Researcher: The binder covers a mostly helical surface, plus a short loop, on large ribosomal subunit protein uL22 from Myxococcia.

The target sequence is: MAQAVLRQFRESPRRLRVVAGMIRGKSVASALTILKLQQRKAAVVLTKVLNSAVANATENEKADADKLFVTRVCVDGGTVQRRFMPRAQGRANRLNRRTAHITVVVDLPEE

The starting nanobody is: QVQLQESGGGLVQAGGSLRLSCAASGNISNIIMMGWYRQAPGKEREFVAAIYWGDFIRYADSVKGRFTISRDNAKNTVYLQMNSLKPEDTAVYYCASGAYSYWGQGTQVTVSS

A model of the two together, with the target as the first chain:
Amino acid sequence: MAQAVLRQFRESPRRLRVVAGMIRGKSVASALTILKLQQRKAAVVLTKVLNSAVANATENEKADADKLFVTRVCVDGGTVQRRFMPRAQGRANRLNRRTAHITVVVDLPEE
Amino acid sequence: QVQLQESGGGLVQAGGSLRLSCAASGNISNIIMMGWYRQAPGKEREFVAAIYWGDFIRYADSVKGRFTISRDNAKNTVYLQMNSLKPEDTAVYYCASGAYSYWGQGTQVTVSS
Repeated sequence: MAQAVLRQFRESPRRLRVVAGMIRGKSVASALTILKLQQRKAAVVLTKVLNSAVANATENEKADADKLFVTRVCVDGGTVQRRFMPRAQGRANRLNRRTAHITVVVDLPEE
Repeated sequence: QVQLQESGGGLVQAGGSLRLSCAASGNISNIIMMGWYRQAPGKEREFVAAIYWGDFIRYADSVKGRFTISRDNAKNTVYLQMNSLKPEDTAVYYCASGAYSYWGQGTQVTVSS
């Protein structure tokens, strides 16, 4: 079992969870193919986190990358970034930028 | 079954360069990862570099900045460009798929001082 975590990615958790649901439980090969077909920022970042989890499995756990499955994908809410857009009326408009924490876990299938 | 064939090893002076090649054949449609490992006499086999699907690349700290891994998908071949070679790079270099599933025969790299 190996994982990778990306914290404070500048994307809403909701958008990430849509793509995360597509790959949960898939073989790594199938998951990478699914993500390649998506044309979204969420798919690009999930591909990077998935590749990192696979590399951790092969380098640290000595697992065969070709036999790995995506066993868990978690998307948690991160820090909300605030932006101010000053206006002539003296009011500040708050613009909230959501961030997310992404965890991908890979493991070999049960025998 | 996957067959891996390494080439490009040899003798080179310190500071020199070599380019290793690893051609893959057989049932290659599901290969996620190809990479290079090396083993010096009396030492454990160690990770050198890997390229994963989507051109995600990892290097061992000892070779970062000196070695470059690349892939030619049309030839199903992975390359390791080794620059600024040091005597401690002397080893048998193995091409691997899946880290432990398939290995080539190995190619000797010897770096003289």

Numbering runs sequentially along each chain, with no antibody scheme. How do they meet?

Modeller: CDR1 lies against the target's V28, A29 and L32, CDR2 follows its helix from N51 to E59, and CDR3 meets its K62 to D66 stretch. Every structure and change in binding here comes from computation, with no measurement to confirm it.

Researcher: The first round pairs I32T in CDR1 with Y100W in CDR3. I32 nestles against target V28, A29, L32 and A65, and its backbone hydrogen-bonds to D66. Y100 rests on target K62. Would binding suffer?

Modeller: Yes, it is predicted to suffer badly. No reliable pose emerges, and this round cannot apportion the blame.

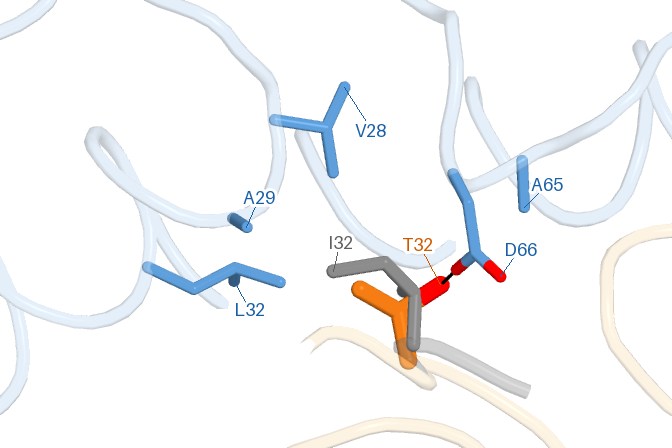
I32T by target V28, A29, L32, A65 and D66, with the old side chain gray, the new orange and the target blue. In every panel, a dashed line is a polar contact in that particular model; only those that persist from model to model count as bonds in the text.

Researcher: Now Y100D alone, replacing the ring on target K62. True or false: it binds less well than the baseline.

Modeller: True in the prediction, and the pose is uncertain. Aspartate might seem to suit lysine, but the target's acidic E59 and D64 may repel it.

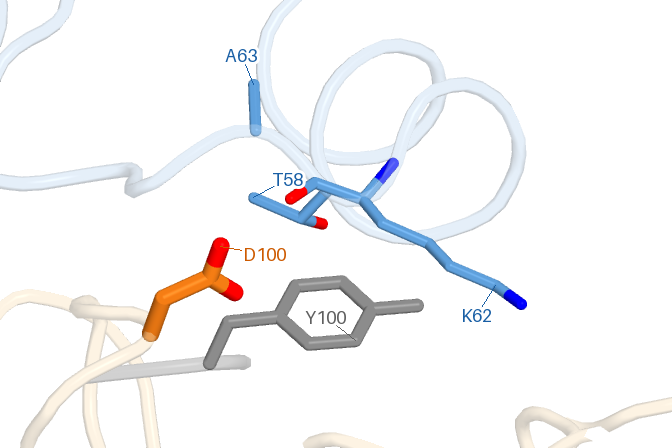
Y100D by target T58, K62 and A63.

Researcher: Tell me if Y100I, at that same K62 contact, compromises binding.

Modeller: No, predicted binding is intact. Isoleucine makes no lasting contact, so the ring seems dispensable. The starting design stays.

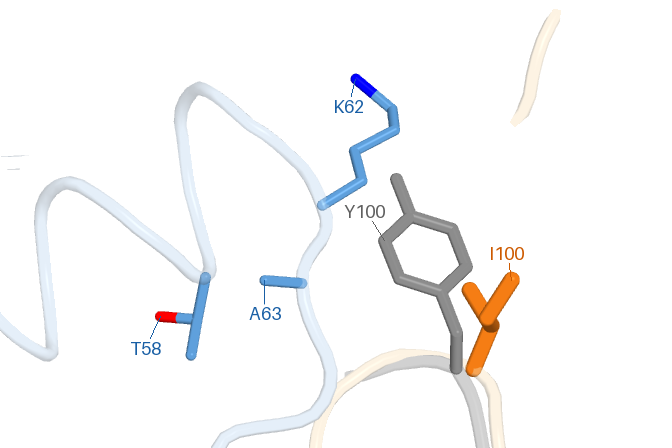
Y100I by target T58, K62 and A63.

Researcher: Does I32T alone, in the target patch around V28, A29, L32 and A65, make the binder stick better?

Modeller: No, predicted binding is worse, with no dependable pose. Threonine is smaller and polar, and probably covers that greasy patch poorly.

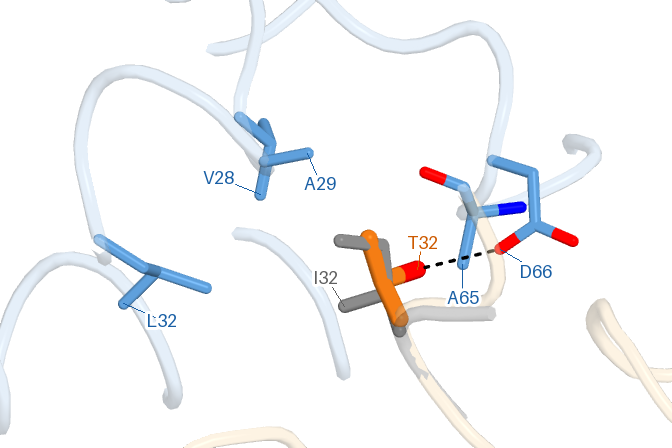
I32T by target V28, A29, L32, A65 and D66.

Researcher: F56 in CDR2 lies on target N51 and S52. Should F56W bind worse than the baseline?

Modeller: Yes, it is expected to. Its placement is unclear, but the larger ring may fit awkwardly against the helix.

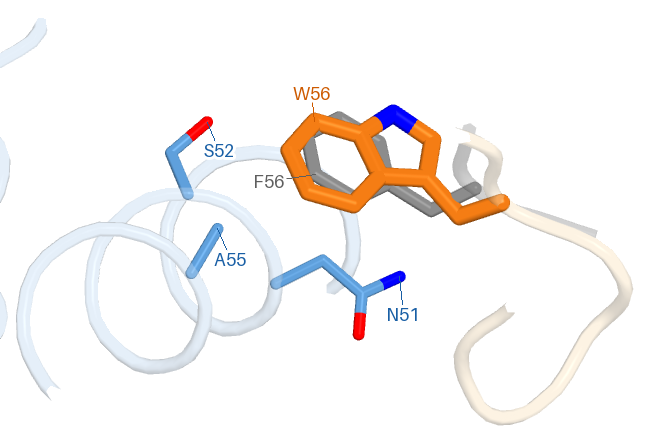
F56W by target N51, S52 and A55.

Researcher: R58 in CDR2 leans on target A55 and E59, forming a salt bridge with the latter. With R58Y, would binding suffer?

Modeller: Yes, severely in the prediction, and no pose is trustworthy. Tyrosine cannot supply the positive charge, which is the likely problem.

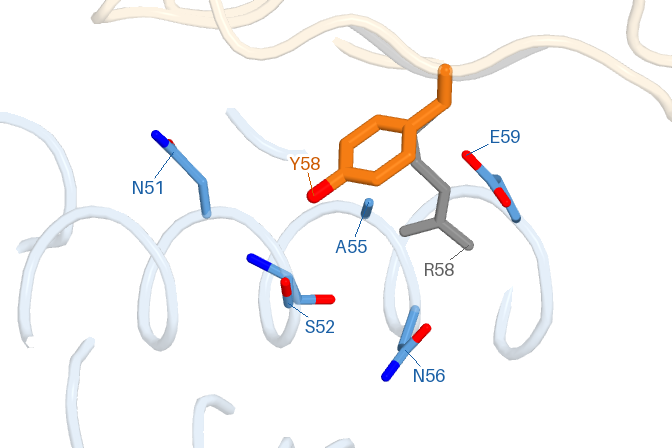
R58Y by target N51, S52, A55, N56 and E59.

Researcher: I31 in CDR1 only grazes target D66. True or false: with I31S, binding falls below the baseline.

Modeller: False; it is predicted to bind better, and I31S joins the baseline. Serine makes no stable contact itself, but binder E44 gains a salt bridge to target K62, and binder Y52 a hydrogen bond to target E59. Perhaps losing an exposed greasy group lets the binder settle differently.

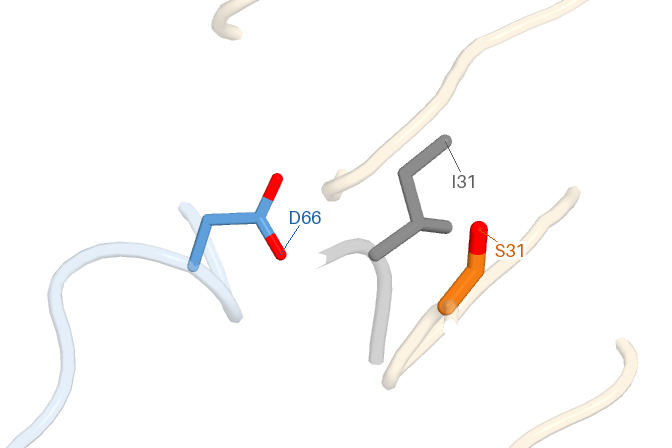
I31S by target D66.

Researcher: In CDR3, S97 brushes target D66, and G98 bonds backbone to backbone with target A65. Tell me if S97D with G98L compromises binding.

Modeller: Yes, predicted binding drops sharply, without a convincing pose. Aspartate could repel target D66, or leucine could crowd the backbone pairing.

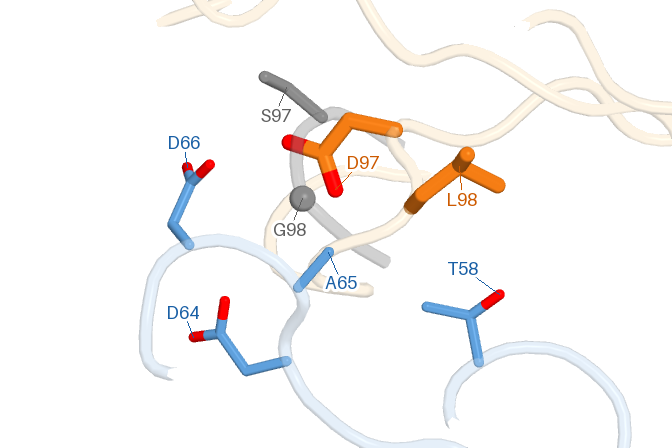
S97D and G98L by target T58, D64, A65 and D66.

Researcher: Does Y100T, again replacing the ring on target K62, make it stick better?

Modeller: No, predicted binding stays roughly level. Threonine just skims target D64. Binder Y37 gains a hydrogen bond to the target's T58 backbone, while the binder's E44, F56 and R58 lose their links to target K62, S52 and N56, respectively. These changes may offset each other, and the baseline stays.

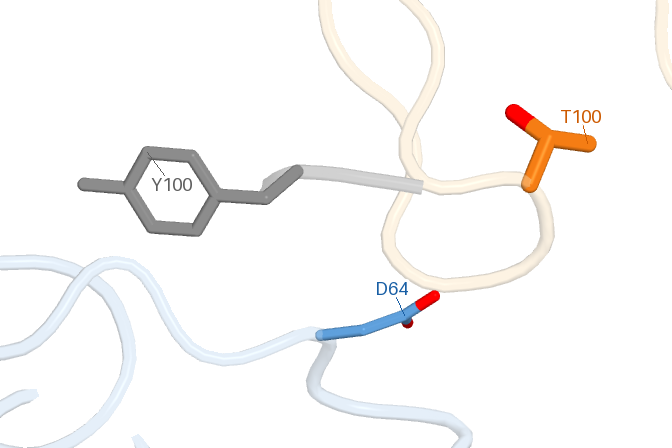
Y100T by target D64.

Researcher: In CDR2, W53 touches target L32, K36 and T47, and its backbone bonds to N51. F56 covers target N51 and S52. Should W53F with F56S bind worse?

Modeller: Yes, the prediction is worse. F53 loses target T47 but keeps the rest, S56 hardly reaches target N51, and binder R58 loses its hydrogen bond to target N56. Reduced aromatic coverage is a plausible cause, though either swap could be responsible.

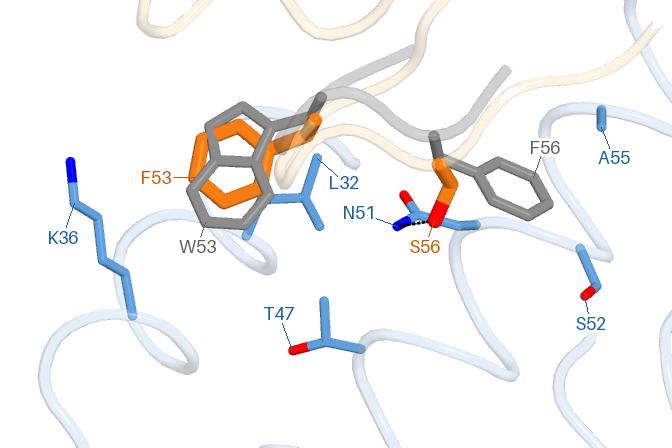
W53F and F56S by target L32, K36, T47, N51, S52 and A55.

Researcher: G98 pairs with the target's A65 backbone, and S101 hydrogen-bonds to target D64. With G98R and S101M, would binding suffer?

Modeller: Yes, a large loss is predicted, with no settled pose. Both pairs that enlarge G98 fare badly, suggesting tight space, though neither isolates it.

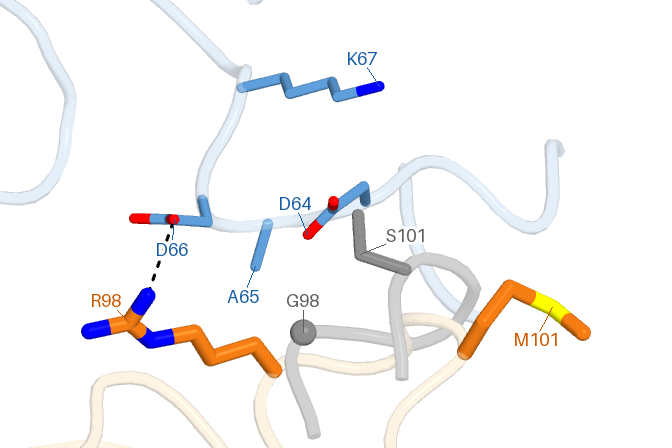
G98R and S101M by target D64, A65, D66 and K67.

Researcher: A99 in CDR3 sits against target T58. True or false: A99W binds less well than the baseline.

Modeller: True, far less well by prediction. The pose is unresolved, but tryptophan probably cannot fit where a methyl group sat.

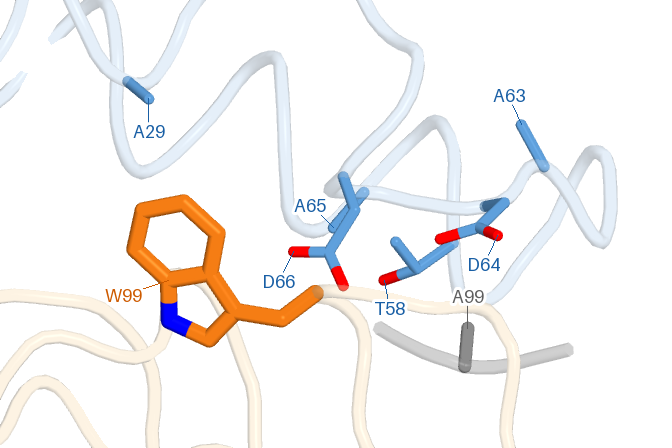
A99W by target A29, T58, A63, D64, A65 and D66.

Researcher: Tell me if A99G with S101G compromises binding, given A99's contact with target T58 and S101's hydrogen bonds to target D64.

Modeller: It doesn't; predicted binding strengthens, and both swaps enter the baseline. G99 only brushes target A63, and G101 target D64, so the contacts don't explain the gain. Added flexibility may help CDR3 fit, but neither swap earns individual credit.

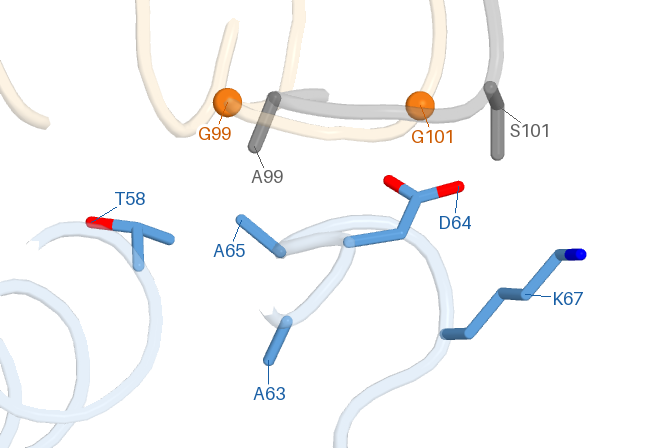
A99G and S101G by target T58, A63, D64, A65 and K67.

Researcher: R58 touches target A55 and pairs with E59, while G99 skims target A63. Does R58V with G99L make it stick better?

Modeller: No, predicted binding is much worse, with no credible pose. Lost charge and a crowded CDR3 both fit earlier rounds, and either could explain it.

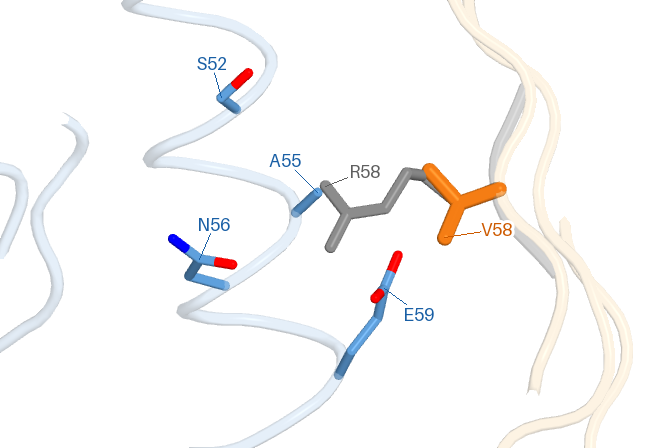
R58V by target S52, A55, N56 and E59.

Researcher: Y100 still rests on target K62. Should Y100W alone bind worse than the current baseline?

Modeller: No, about the same is expected, so tyrosine stays. Tryptophan lies against target K62 and A63 and hydrogen-bonds to the target's T58 backbone. Extra contacts evidently needn't help at this tolerant position.

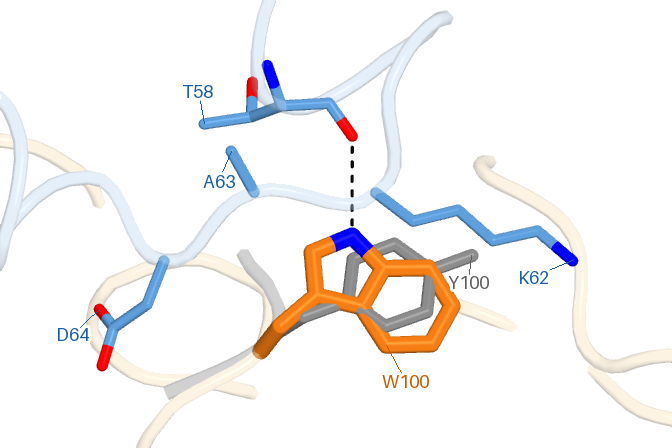
Y100W by target T58, K62, A63 and D64.

Researcher: G54 in CDR2 has no lasting target contact. With G54F, would binding suffer?

Modeller: No, it is predicted to improve, and G54F joins the baseline. The ring settles on target L32 and K36, probably burying leucine and the lysine's hydrocarbon stem. Binder S31 and the I32 backbone gain hydrogen bonds to target D66, and binder W53 reaches target A29. In exchange, the binder's I32 leaves target L32, and its Y52 and W53 lose hydrogen bonds to target E59 and N51, respectively.

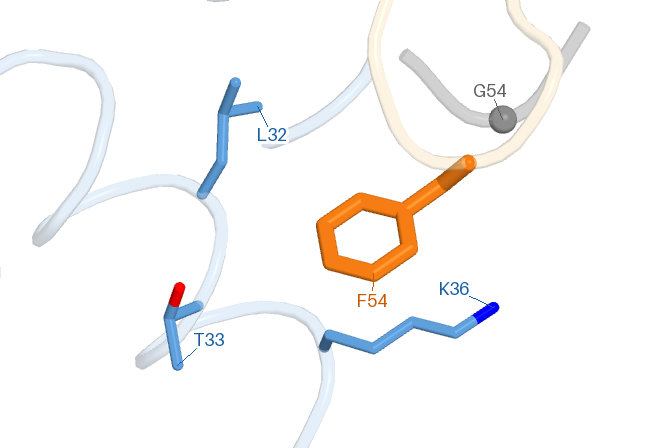
G54F by target L32, T33 and K36.

Researcher: F54S replaces that ring on target L32 and K36. True or false: it binds less well than the baseline.

Modeller: True, and the predicted loss is large. Serine hydrogen-bonds to target N51, but binder Y37 loses its bond to the target's T58 backbone, and binder W53 leaves target A29. One polar bond apparently cannot replace the hydrophobic cover.

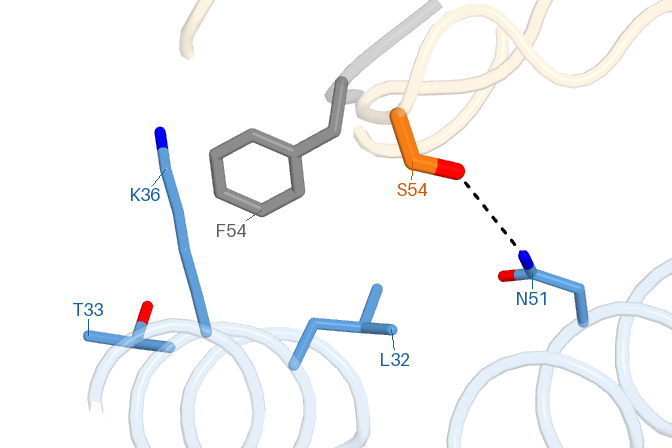
F54S by target L32, T33, K36 and N51.

Researcher: Which design is best overall?

Modeller: The one carrying I31S, G54F, A99G and S101G. It is predicted to bind far better than the start, with a confidently modelled interface.

Its sequence is: QVQLQESGGGLVQAGGSLRLSCAASGNISNSIMMGWYRQAPGKEREFVAAIYWFDFIRYADSVKGRFTISRDNAKNTVYLQMNSLKPEDTAVYYCASGGYGYWGQGTQVTVSS

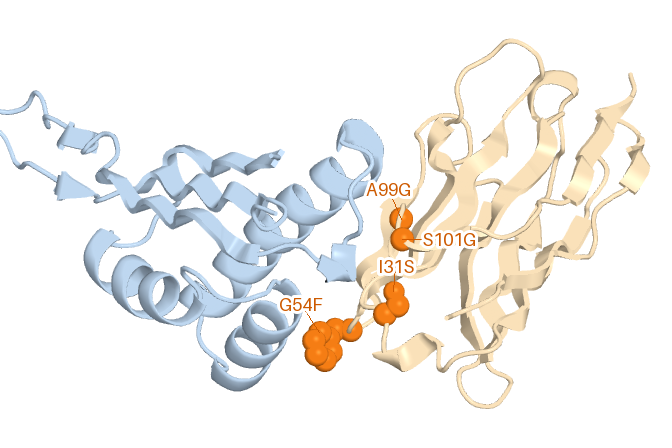
The final complex, target pale blue and binder pale orange, with side chains that differ from the start as orange spheres.

Researcher: What does this target want from a binder?

Modeller: The predictions favor hydrophobic cover at binder positions 32 and 54: isoleucine on target V28, A29 and A65, and phenylalanine on target L32 and K36. They favor keeping the binder's R58 for its salt bridge to target E59, and its F56 on the same helix. The binder's Y37, F47, Y52 and W53 also line the modelled interface, and serine suits binder position 31, beside target D66.

In CDR3 they favor compactness, with G98 pairing with the target's A65 backbone and glycines together at 99 and 101. Binder position 100 accepts varied uncharged side chains. They disfavor aspartate there, bulk at 98 or 99, tryptophan at 56, small polar residues at 32 or 54, and losing the charge at 58.